# Reading a Nanobody Interface on Aspartate 1-Decarboxylase, One Substitution at a Time

The target is aspartate 1-decarboxylase.

Target sequence: MNISLLRTKIHRATVTGADLNYEGSVSICPDLIKASGLLMNERVDIYNCNNGARFSTYVIKGKKGEICLNGAAARHVQKGDLVIICSYCGLSMDEAKKHEPTVVFVNAKNKVTEKRKEDRKNNK

Starting nanobody, numbered sequentially along the chain: EVQLVESGGGLVQAGGSLRLSCAASGSVFSGDTMGWYRQAPGKQRVVVASIIGTENIYYSNSVKGRFTISRDNAKNTVYLQMNSLKPEDTAVYYCWLFTLDLRDYWGQGTQVTVSS

Structure prediction before any mutation:
């Protein structure tokens, strides 16, 4: 039996653009792709902290500092919105017990400020 | 756990103003999103305005220029000043909290009715 766990997360990145005239995707700064371990074409779920939108798309390489939502995804954001970009993985129960997700924190310019193997602690 | 309590709704004539308040009990961080959704009869609940911290503000196009959101982090309270109200603003207004661990919390809602 496999369960779905957080694989990696880019926490509160700033949207730098929205392009309705491009194929549906999210263009992500190369430094953030490297820090997060996201792969080209990997499915991500995106949570817009400003308007509450939740949608899925896939990763493409963007320019330095870029977080741009393309195609249909563009209608869910405005420049300046804060988004949380998550990828999930399927793991067995045994793998899940050992799993440590990658979390990337960024500043307003989408530069990495912190990277760690665990999520923000939960009071549960 | 977090509870959200709205106040300030009511009946007002078109062109009038109302101020909504929502107080949160429990742990709320300045980095969490507080805001307002509304639901008109027979329609889906939609975002109206939100604020992260005191300065990262979002307005839907339908209310931009007429509504002002603000937040008092010391009181864990968000406010919505609604000016130049129109009959189409008639809805149940829900306080909304979106926490950094991706959880939504909702108030019970307060009715706003704008008569022509």
């Amino acid at each position: 039996m496999n369960i779905s766990l957080l694989r990696t997360k880019i926490h509160r990145a700033t949207v730098t653009g929205a392009d309705l005239n491009y194929e549906g995707s999210v263009s992500i700064c190369p430094d953030l792709i490297k820090a997060s371990g996201l792969l080209m074409n990997e499915r991500v779920d995106i949570y817009n902290c400003n308007n509450g939108a939740r949608f899925s798309t896939y990763v493409i390489k963007g320019k330095k500092g870029e977080i741009c939502l393309n195609g249909a995804a563009a209608r869910h954001v405005q420049k300046g919105d804060l988004v949380i970009i998550c990828s999930y993985c399927g793991l067995s129960m045994d793998e899940a017990k050992k799993h440590e997700p990658t979390v990337v924190f960024v500043n307003a310019k989408n530069k990495v400020t912190e990277k760690r193997k665990e999520d923000r602690k939960n009071n549960k | 756990e977090v509870q959200l309590v709205e106040s300030g709704g009511g009946l007002v004539q078109a062109g009038g103003s109302l101020r909504l308040s929502c107080a949160a009990s429990g742990s709320v961080f300045s980095g969490d999103t507080m805001g307002w959704y509304r639901q008109a009869p027979g329609k889906q609940r939609v975002v109206v305005a939100s604020i992260i911290g005191t300065e990262n503000i979002y307005y839907s196009n339908s209310v931009k220029g007429r509504f002002t959101i603000s937040r008092d982090n010391a009181k864990n309270t968000v406010y919505l000043q609604m000016n130049s109200l129109k009959p189409e603003d008639t809805a149940v207004y829900y306080c909304w909290l979106f926490t950094l661990d991706l959880r939504d919390y909702w108030g019970q809602g307060t009715q706003v009715t704008v008569s022509s």

Each effect reported below rests on an interface score from a structure prediction model, so structures and outcomes alike are computed, not measured.

## 1. I52->W

Bearing the I52->W substitution, the binder was predicted to bind the target far less strongly than the starting design, which stayed the current lead. Residue 52 sits in CDR2, the second of the nanobody's three binding loops. There the isoleucine made hydrophobic contact with the target's C49 and L82. For W52 the model gave no placement that could be trusted, so no new contacts can be read. Tryptophan is much larger than isoleucine, and one inference is that this spot had no room for it.

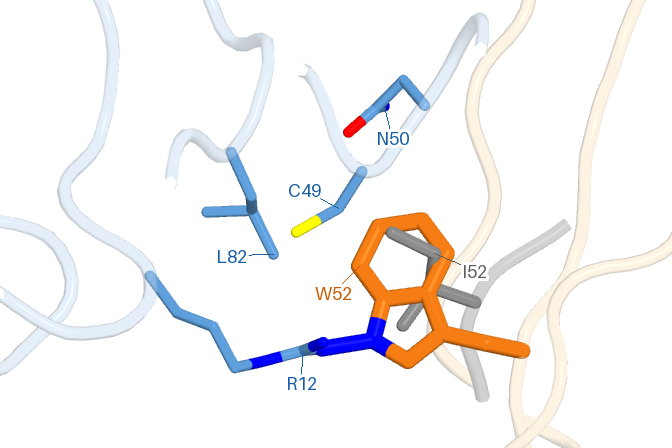
Close-up of I52->W, with the old side chain in gray, the new one in orange and the target's R12, C49, N50 and L82 in blue. Here and below, any dashes link polar atoms that lie close in one sampled model; some don't hold up in repeat predictions, and the text doesn't count them.

## 2. Y58->K

Carrying Y58->K, the binder was probably no different a binder from the current lead, according to the prediction, and the starting design was kept. Y58, also in CDR2, had rested against the target's N50 and N51. K58 kept N50, gave up N51 and reached new partners: it touched G80, hydrogen-bonded to the backbone of K79 and formed a salt bridge with D81. The binder's S50 also came into contact with N50. Lysine's positive charge suits the acidic D81, but that gain may have been offset by the loss of tyrosine's aromatic surface.

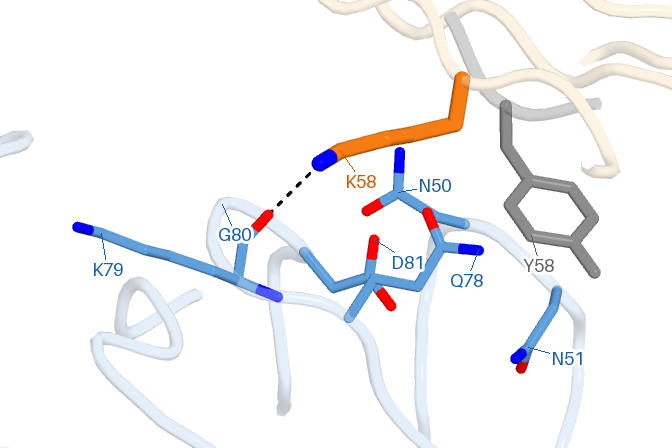
Close-up of Y58->K, with the target's N50, N51, Q78, K79, G80 and D81.

## 3. Y58->Q + L100->T

Y58->Q + L100->T against the target: favorable, by prediction. This variant became the current lead, and both substitutions were carried forward. Q58 kept contact with the target's N50 and added hydrogen bonds to the backbone of K79 and to D81. In CDR3, the third binding loop, L100 had lain against the target's H11 and R12, whereas T100 only grazed R12. Elsewhere, the binder's S50 gained a hydrogen bond and a packing contact with N50, and its N56 gained a hydrogen bond to the backbone of G80. Glutamine is polar and uncharged, which fits the new hydrogen bonds. Still, the two substitutions arrived together, so the gain can't be assigned to either one.

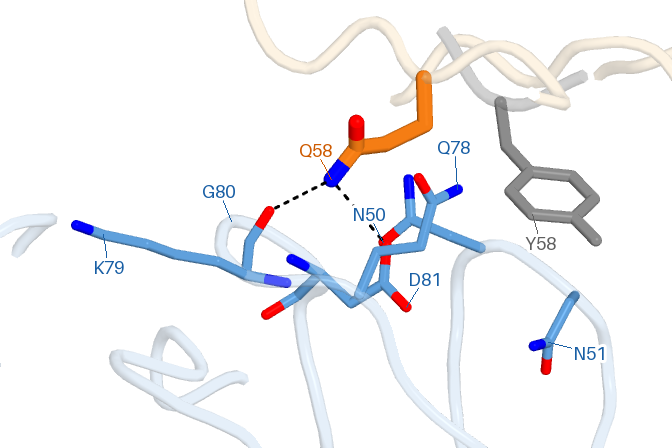
Close-up of Y58->Q, with the target's N50, N51, Q78, K79, G80 and D81.

## 4. N56->F

N56->F may have rendered the binder less potent at binding the target than the current lead, the model suggested, so N56 was retained. This CDR2 asparagine hydrogen-bonded to the target's N50 and to the backbone of G80, and it also touched L82. F56 kept only the contact with L82, and the neighboring I52 of the binder lost its own contact with that leucine. Phenylalanine's side chain can't form conventional hydrogen bonds, which probably explains at least part of the decline.

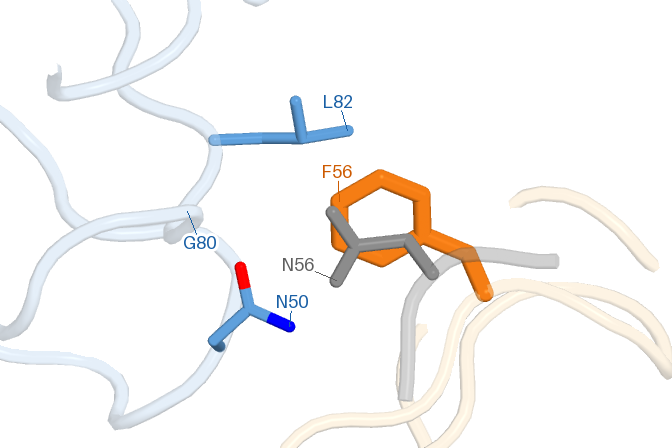
Close-up of N56->F, with the target's N50, G80 and L82.

## 5. N56->L + T100->A

The N56->L + T100->A variant's predicted affinity probably sank below that of the current lead, which was left unchanged. L56 behaved at the interface much as F56 had: it touched the target's L82 but made neither the hydrogen bond to N50 nor the one to the backbone of G80. In CDR3, T100 had only grazed the target's R12, and A100 only grazed N122. Leucine, like phenylalanine, has a nonpolar side chain, so the lost hydrogen bonds are a plausible cause. Because the substitutions were made together, a share for T100->A can't be excluded.

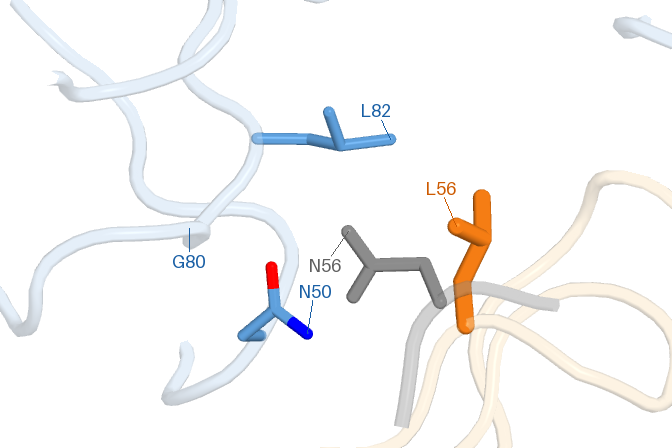
Close-up of N56->L, with the target's N50, G80 and L82.

## 6. Y59->E

Bearing the Y59->E substitution, the binder was predicted to bind the target less strongly than the current lead, and Y59 stayed. This residue, at the end of CDR2, held the target's Q78 through a hydrogen bond from its own backbone. With E59 that bond was gone and only a marginal contact with Q78 remained, although the binder's Q58 now touched Q78 as well. Since the lost bond came from the backbone, the new side chain presumably acted indirectly. The contacts don't show how.

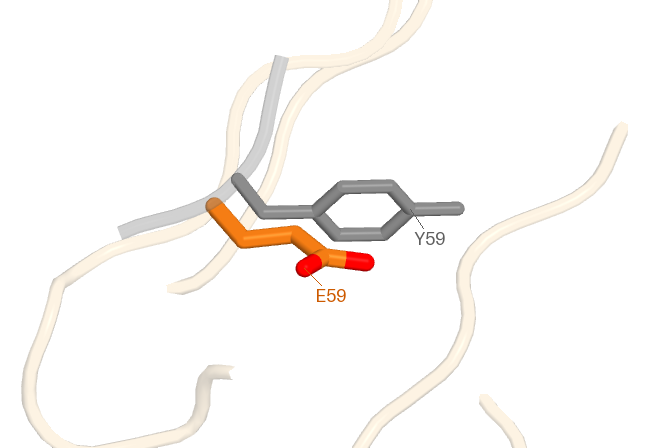
Close-up of Y59->E, where no target residue lies close enough to be drawn.

## 7. S50->T + Q58->H

Carrying S50->T + Q58->H, the binder was probably a much weaker binder than the current lead, by the model's estimate, and neither substitution was kept. Both positions are in CDR2. S50 hydrogen-bonded to the target's N50, through side chain and backbone alike, and rested against it. Q58 touched N50 and hydrogen-bonded to D81 and to the backbone of K79. Neither T50 nor H58 received a reliable placement. Threonine is bulkier than serine, and histidine differs from glutamine in shape, so either change could have disturbed this polar patch. The pair doesn't reveal which one did.

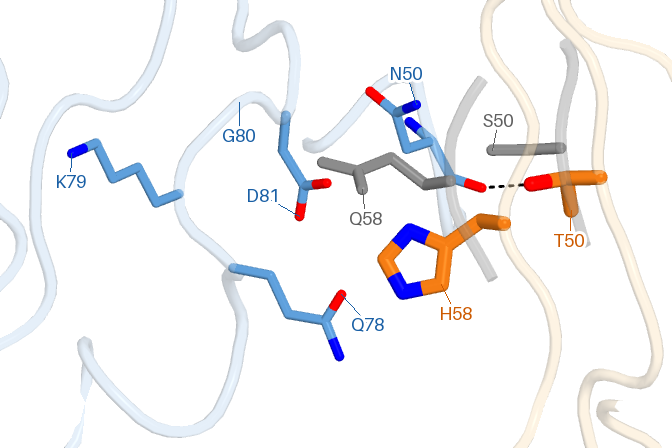
Close-up of Q58->H and S50->T, with the target's N50, Q78, K79, G80 and D81.

## 8. F29->S

F29->S against the target: no effect to speak of, by prediction, and the current lead stood. F29 belongs to CDR1, the first binding loop. It had no lasting contact with the target in the current lead, and S29 had none either. Exchanging a large aromatic side chain for a small polar one therefore removed nothing that the modelled interface clearly relied on.

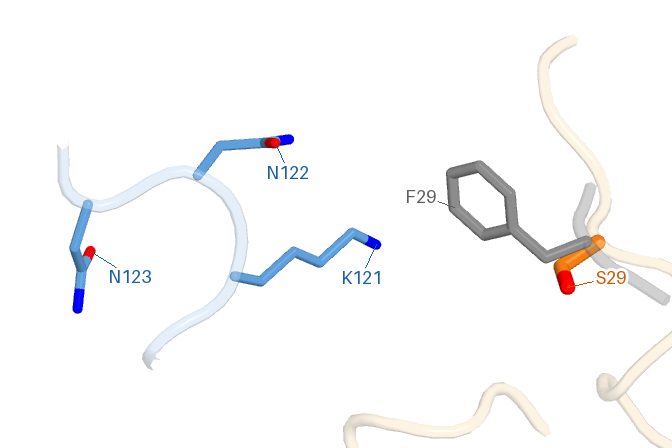
Close-up of F29->S, with the target's K121, N122 and N123.

## 9. W96->H

W96->H may have rendered the binder less potent at binding the target than the current lead, the model indicated, so W96 was kept. This CDR3 tryptophan lay against a run of three target residues, N50, N51 and G52. H96 held no lasting contact with any of them. Histidine's ring is smaller and more polar than tryptophan's, and the lost aromatic surface is the likely reason for the decline.

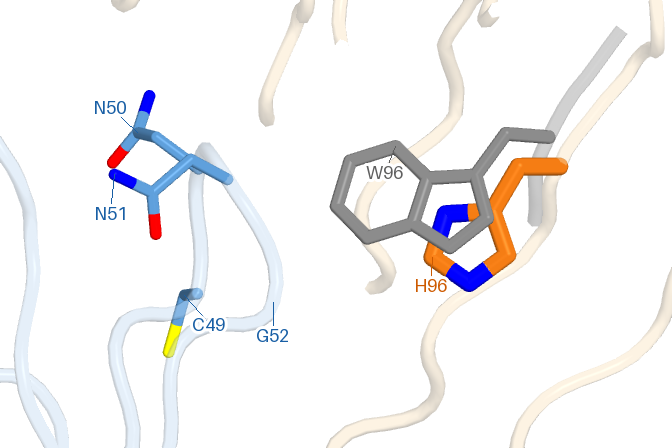
Close-up of W96->H, with the target's C49, N50, N51 and G52.

## 10. F98->L

The F98->L variant's predicted affinity probably sank far below that of the current lead, which kept its phenylalanine. F98, in CDR3, rested against the target's C49. The model couldn't place L98 with confidence, so its contacts are unknown. Leucine is also hydrophobic, but it is smaller and has no aromatic ring. The result hints that hydrophobicity alone doesn't satisfy this position.

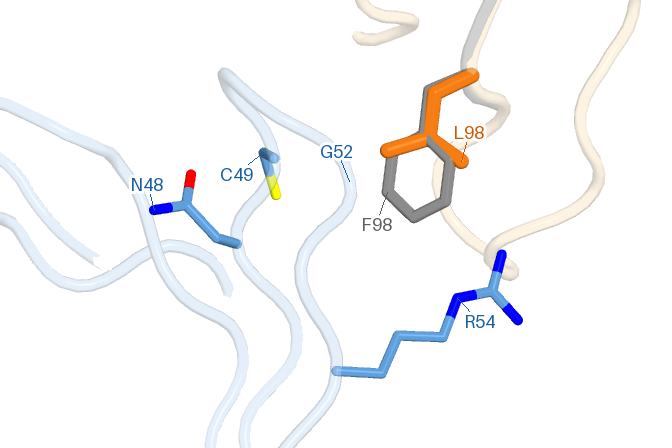
Close-up of F98->L, the variant laid onto the earlier design's pose, with the target's N48, C49, G52 and R54.

## 11. Y59->T

Bearing the Y59->T substitution, the binder was predicted to bind the target less strongly than the current lead, which again kept Y59. The contacts changed as they had with glutamate: the backbone hydrogen bond to the target's Q78 disappeared, leaving T59 at the margin of that residue. Glutamate is charged and threonine is not, so charge alone can't account for both results. What the two share is the loss of tyrosine's aromatic ring, which may help to keep this stretch of backbone in place.

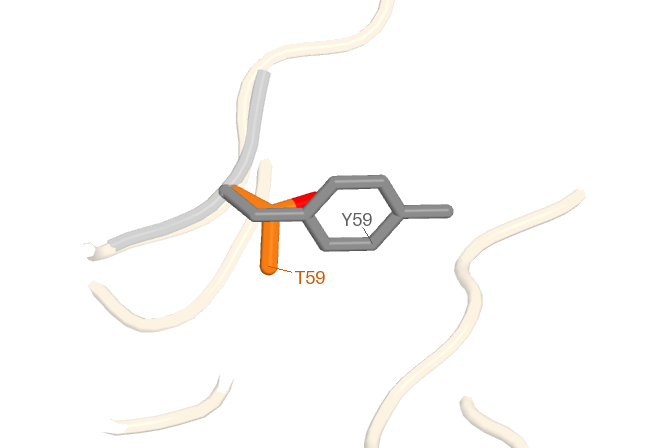
Close-up of Y59->T, where no target residue lies close enough to be drawn.

## 12. D101->E

Carrying D101->E, the binder was probably no different a binder from the current lead, as far as the prediction can tell, and D101 was retained. This CDR3 residue had no lasting contact with the target before the substitution or after it. Glutamate has the same negative charge as aspartate on a slightly longer side chain, so a neutral result is unsurprising.

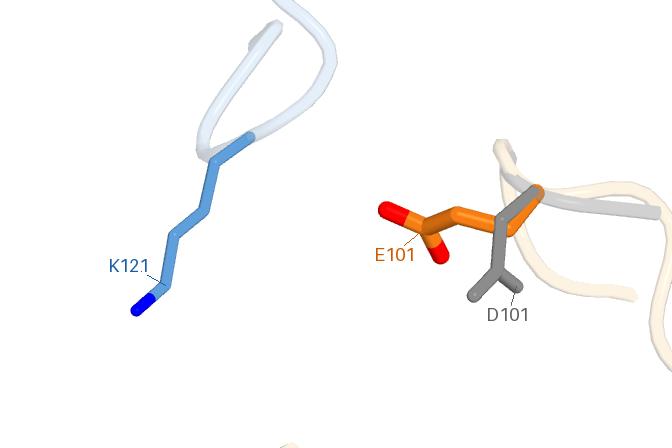
Close-up of D101->E, with the target's K121.

## 13. I52->V

I52->V against the target: no appreciable effect, by prediction, and the current lead kept its isoleucine. I52 touched the target's C49 and L82, and V52 held on to L82 alone. Valine is only slightly smaller than isoleucine and equally nonpolar. Its contact with L82 may have been enough to preserve the predicted strength.

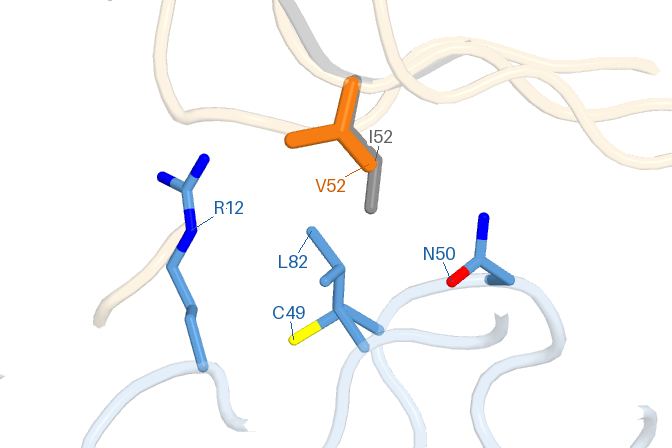
Close-up of I52->V, with the target's R12, C49, N50 and L82.

## 14. N56->H

N56->H may have rendered the binder more potent at binding the target than the current lead, the model suggested, and this variant took over as lead. H56 reproduced all three contacts of the asparagine: the hydrogen bond to the target's N50, the one to the backbone of G80, and the packing against L82. The binder's Q58 also came to rest against G80. Histidine can hydrogen-bond, as asparagine can, and has a larger side chain, which may help. The contact changes are small, however, and don't fully explain the gain.

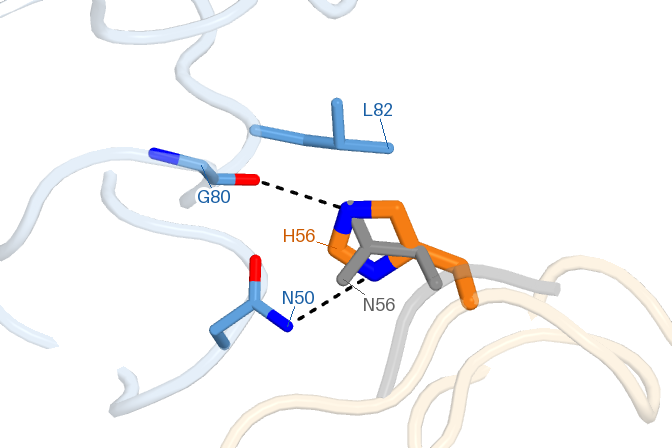
Close-up of N56->H, with the target's N50, G80 and L82.

## 15. F98->W

The F98->W variant's predicted affinity probably rose above that of the current lead, and W98 was carried forward in a new lead. F98 had rested against the target's C49 and G52. W98 kept both and added Y47. Tryptophan offers a broader aromatic surface than phenylalanine, and the extra contact is consistent with that.

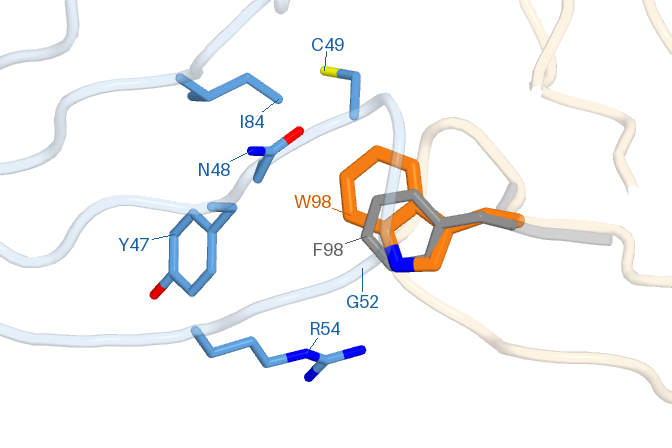
Close-up of F98->W, with the target's Y47, N48, C49, G52, R54 and I84.

## 16. D104->P

Bearing the D104->P substitution, the binder was predicted to bind the target less strongly than the current lead, so D104 remained. This CDR3 aspartate formed a salt bridge with the target's R54. P104 made no lasting contact. The binder's W98 shifted its contacts too, gaining R54 and losing Y47. Proline has no charge with which to pair the arginine, and the missing salt bridge is the likeliest reason for the drop.

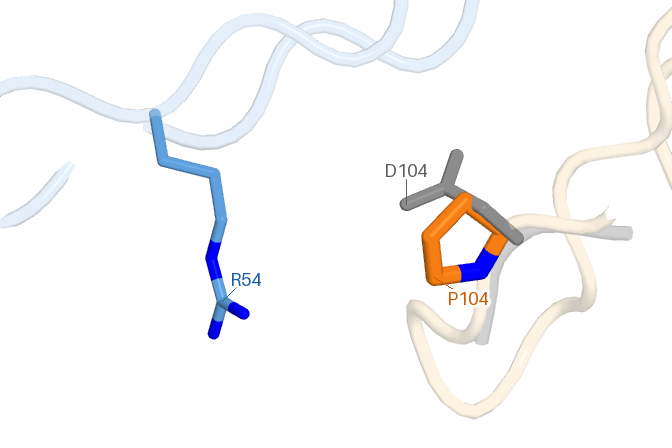
Close-up of D104->P, with the target's R54.

## 17. I52->E + L102->I

Carrying I52->E + L102->I, the binder was probably a far weaker binder than the current lead, by prediction, and both original residues were kept. I52 touched the target's C49 and L82. L102, in CDR3, lay against Y47 and made a backbone hydrogen bond to R54. Neither replacement was placed with confidence. Glutamate would bring a negative charge to a spot where nonpolar side chains had met L82, which makes it a plausible culprit. L102->I is a milder change, but it wasn't tested alone, so its part remains open.

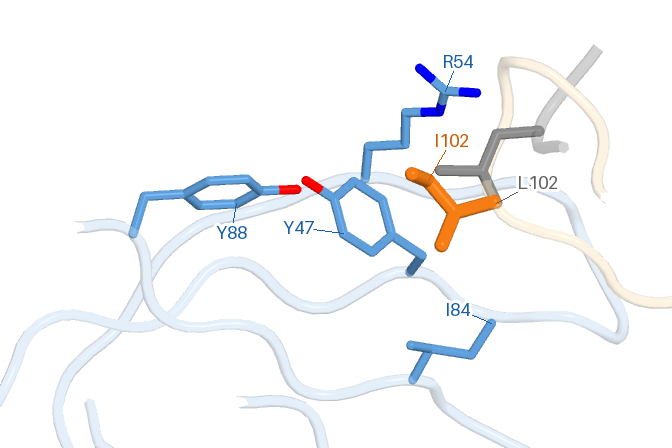
Close-up of L102->I, with the target's Y47, R54, I84 and Y88.

## 18. Q58->Y

Q58->Y against the target: strongly unfavorable, by prediction, and the current lead kept its glutamine. Q58 touched the target's N50 and G80 and hydrogen-bonded to D81 and to the backbone of K79. Y58 received no dependable placement. Tyrosine is bulkier than glutamine and may no longer have fitted among the altered side chains. Yet the starting design had carried this same tyrosine in a readable pose, and the contacts don't explain the difference.

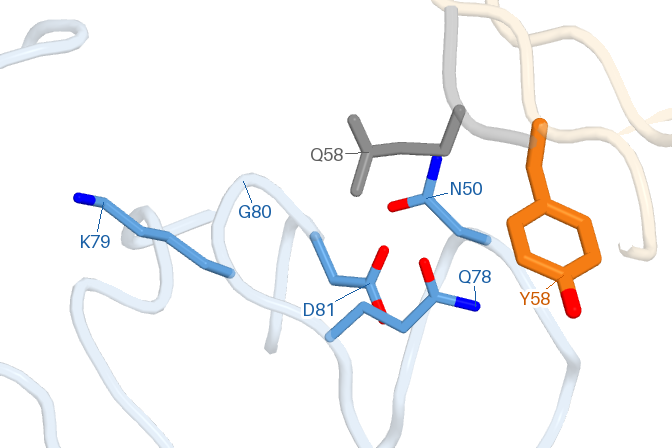
Close-up of Q58->Y, with the target's N50, Q78, K79, G80 and D81.

## 19. G31->R + R103->L

G31->R + R103->L may have rendered the binder, relative to the current lead, equally potent at binding the target, the model indicated, so neither substitution was adopted. In CDR1, R31 kept the hydrogen bond that G31 had made to the target's R12. That bond comes from the backbone, so it could survive a change of side chain. In CDR3, R103 and L103 alike only skirted the target's R54. With the main contact intact, a level result is reasonable, though opposing small effects could be hidden in the pair.

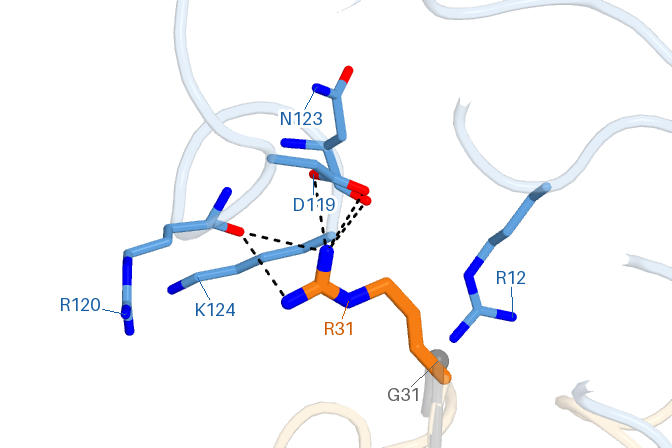
Close-up of G31->R, with the target's R12, D119, R120, N123 and K124.

## The best design

The best design overall was the F98->W variant, which combined Y58->Q, L100->T, N56->H and F98->W. It was predicted to bind far more strongly than the starting nanobody, with moderate confidence in the modelled interface.

Best nanobody sequence: EVQLVESGGGLVQAGGSLRLSCAASGSVFSGDTMGWYRQAPGKQRVVVASIIGTEHIQYSNSVKGRFTISRDNAKNTVYLQMNSLKPEDTAVYYCWLWTTDLRDYWGQGTQVTVSS

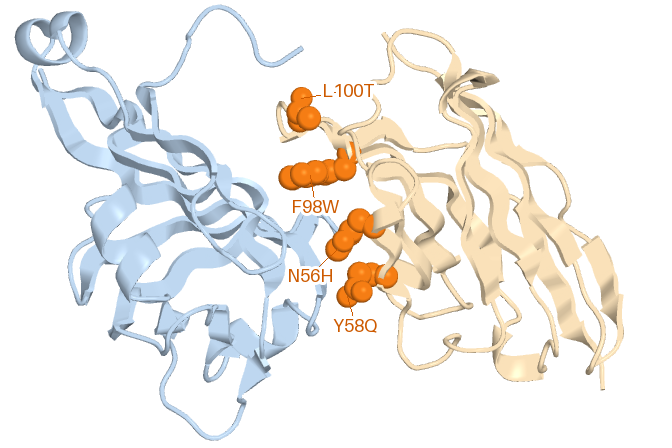
The whole complex, with the target in pale blue, the binder in pale orange and the side chains that differ from the start as orange spheres.

## What this target wants from a binder

The predictions favor a CDR2 that mixes polar and nonpolar side chains. Position 56 should hydrogen-bond to the target's N50 and the backbone of G80 while touching L82. Histidine did this best, asparagine came next, and the nonpolar replacements fell behind, although leucine was tried only alongside T100->A. Position 58 suits glutamine, which reaches D81 and the backbone of K79. Lysine matched tyrosine in the starting design, but a return to tyrosine later was strongly disfavored. Position 52 wants a modest nonpolar side chain, isoleucine or valine, to meet L82. Tryptophan should be avoided there, and probably glutamate. Tyrosine is the best choice seen at position 59.

In CDR3, the predictions favor broad aromatic rings: tryptophan at 96, against the target's N50, N51 and G52, and tryptophan at 98, where phenylalanine was weaker and leucine far worse. An acidic residue at 104 can pair with the target's R54, and proline there gave that up.

Some lessons stay open. S50 and L102 make good contacts, but they were changed only in pairs that failed, so keeping them is the cautious choice. The value of threonine at 100 was never isolated. Positions 29 and 101 tolerated the single changes tried, and 31 and 103 tolerated a joint change, so these four appear to offer more freedom than the positions that carry the interface.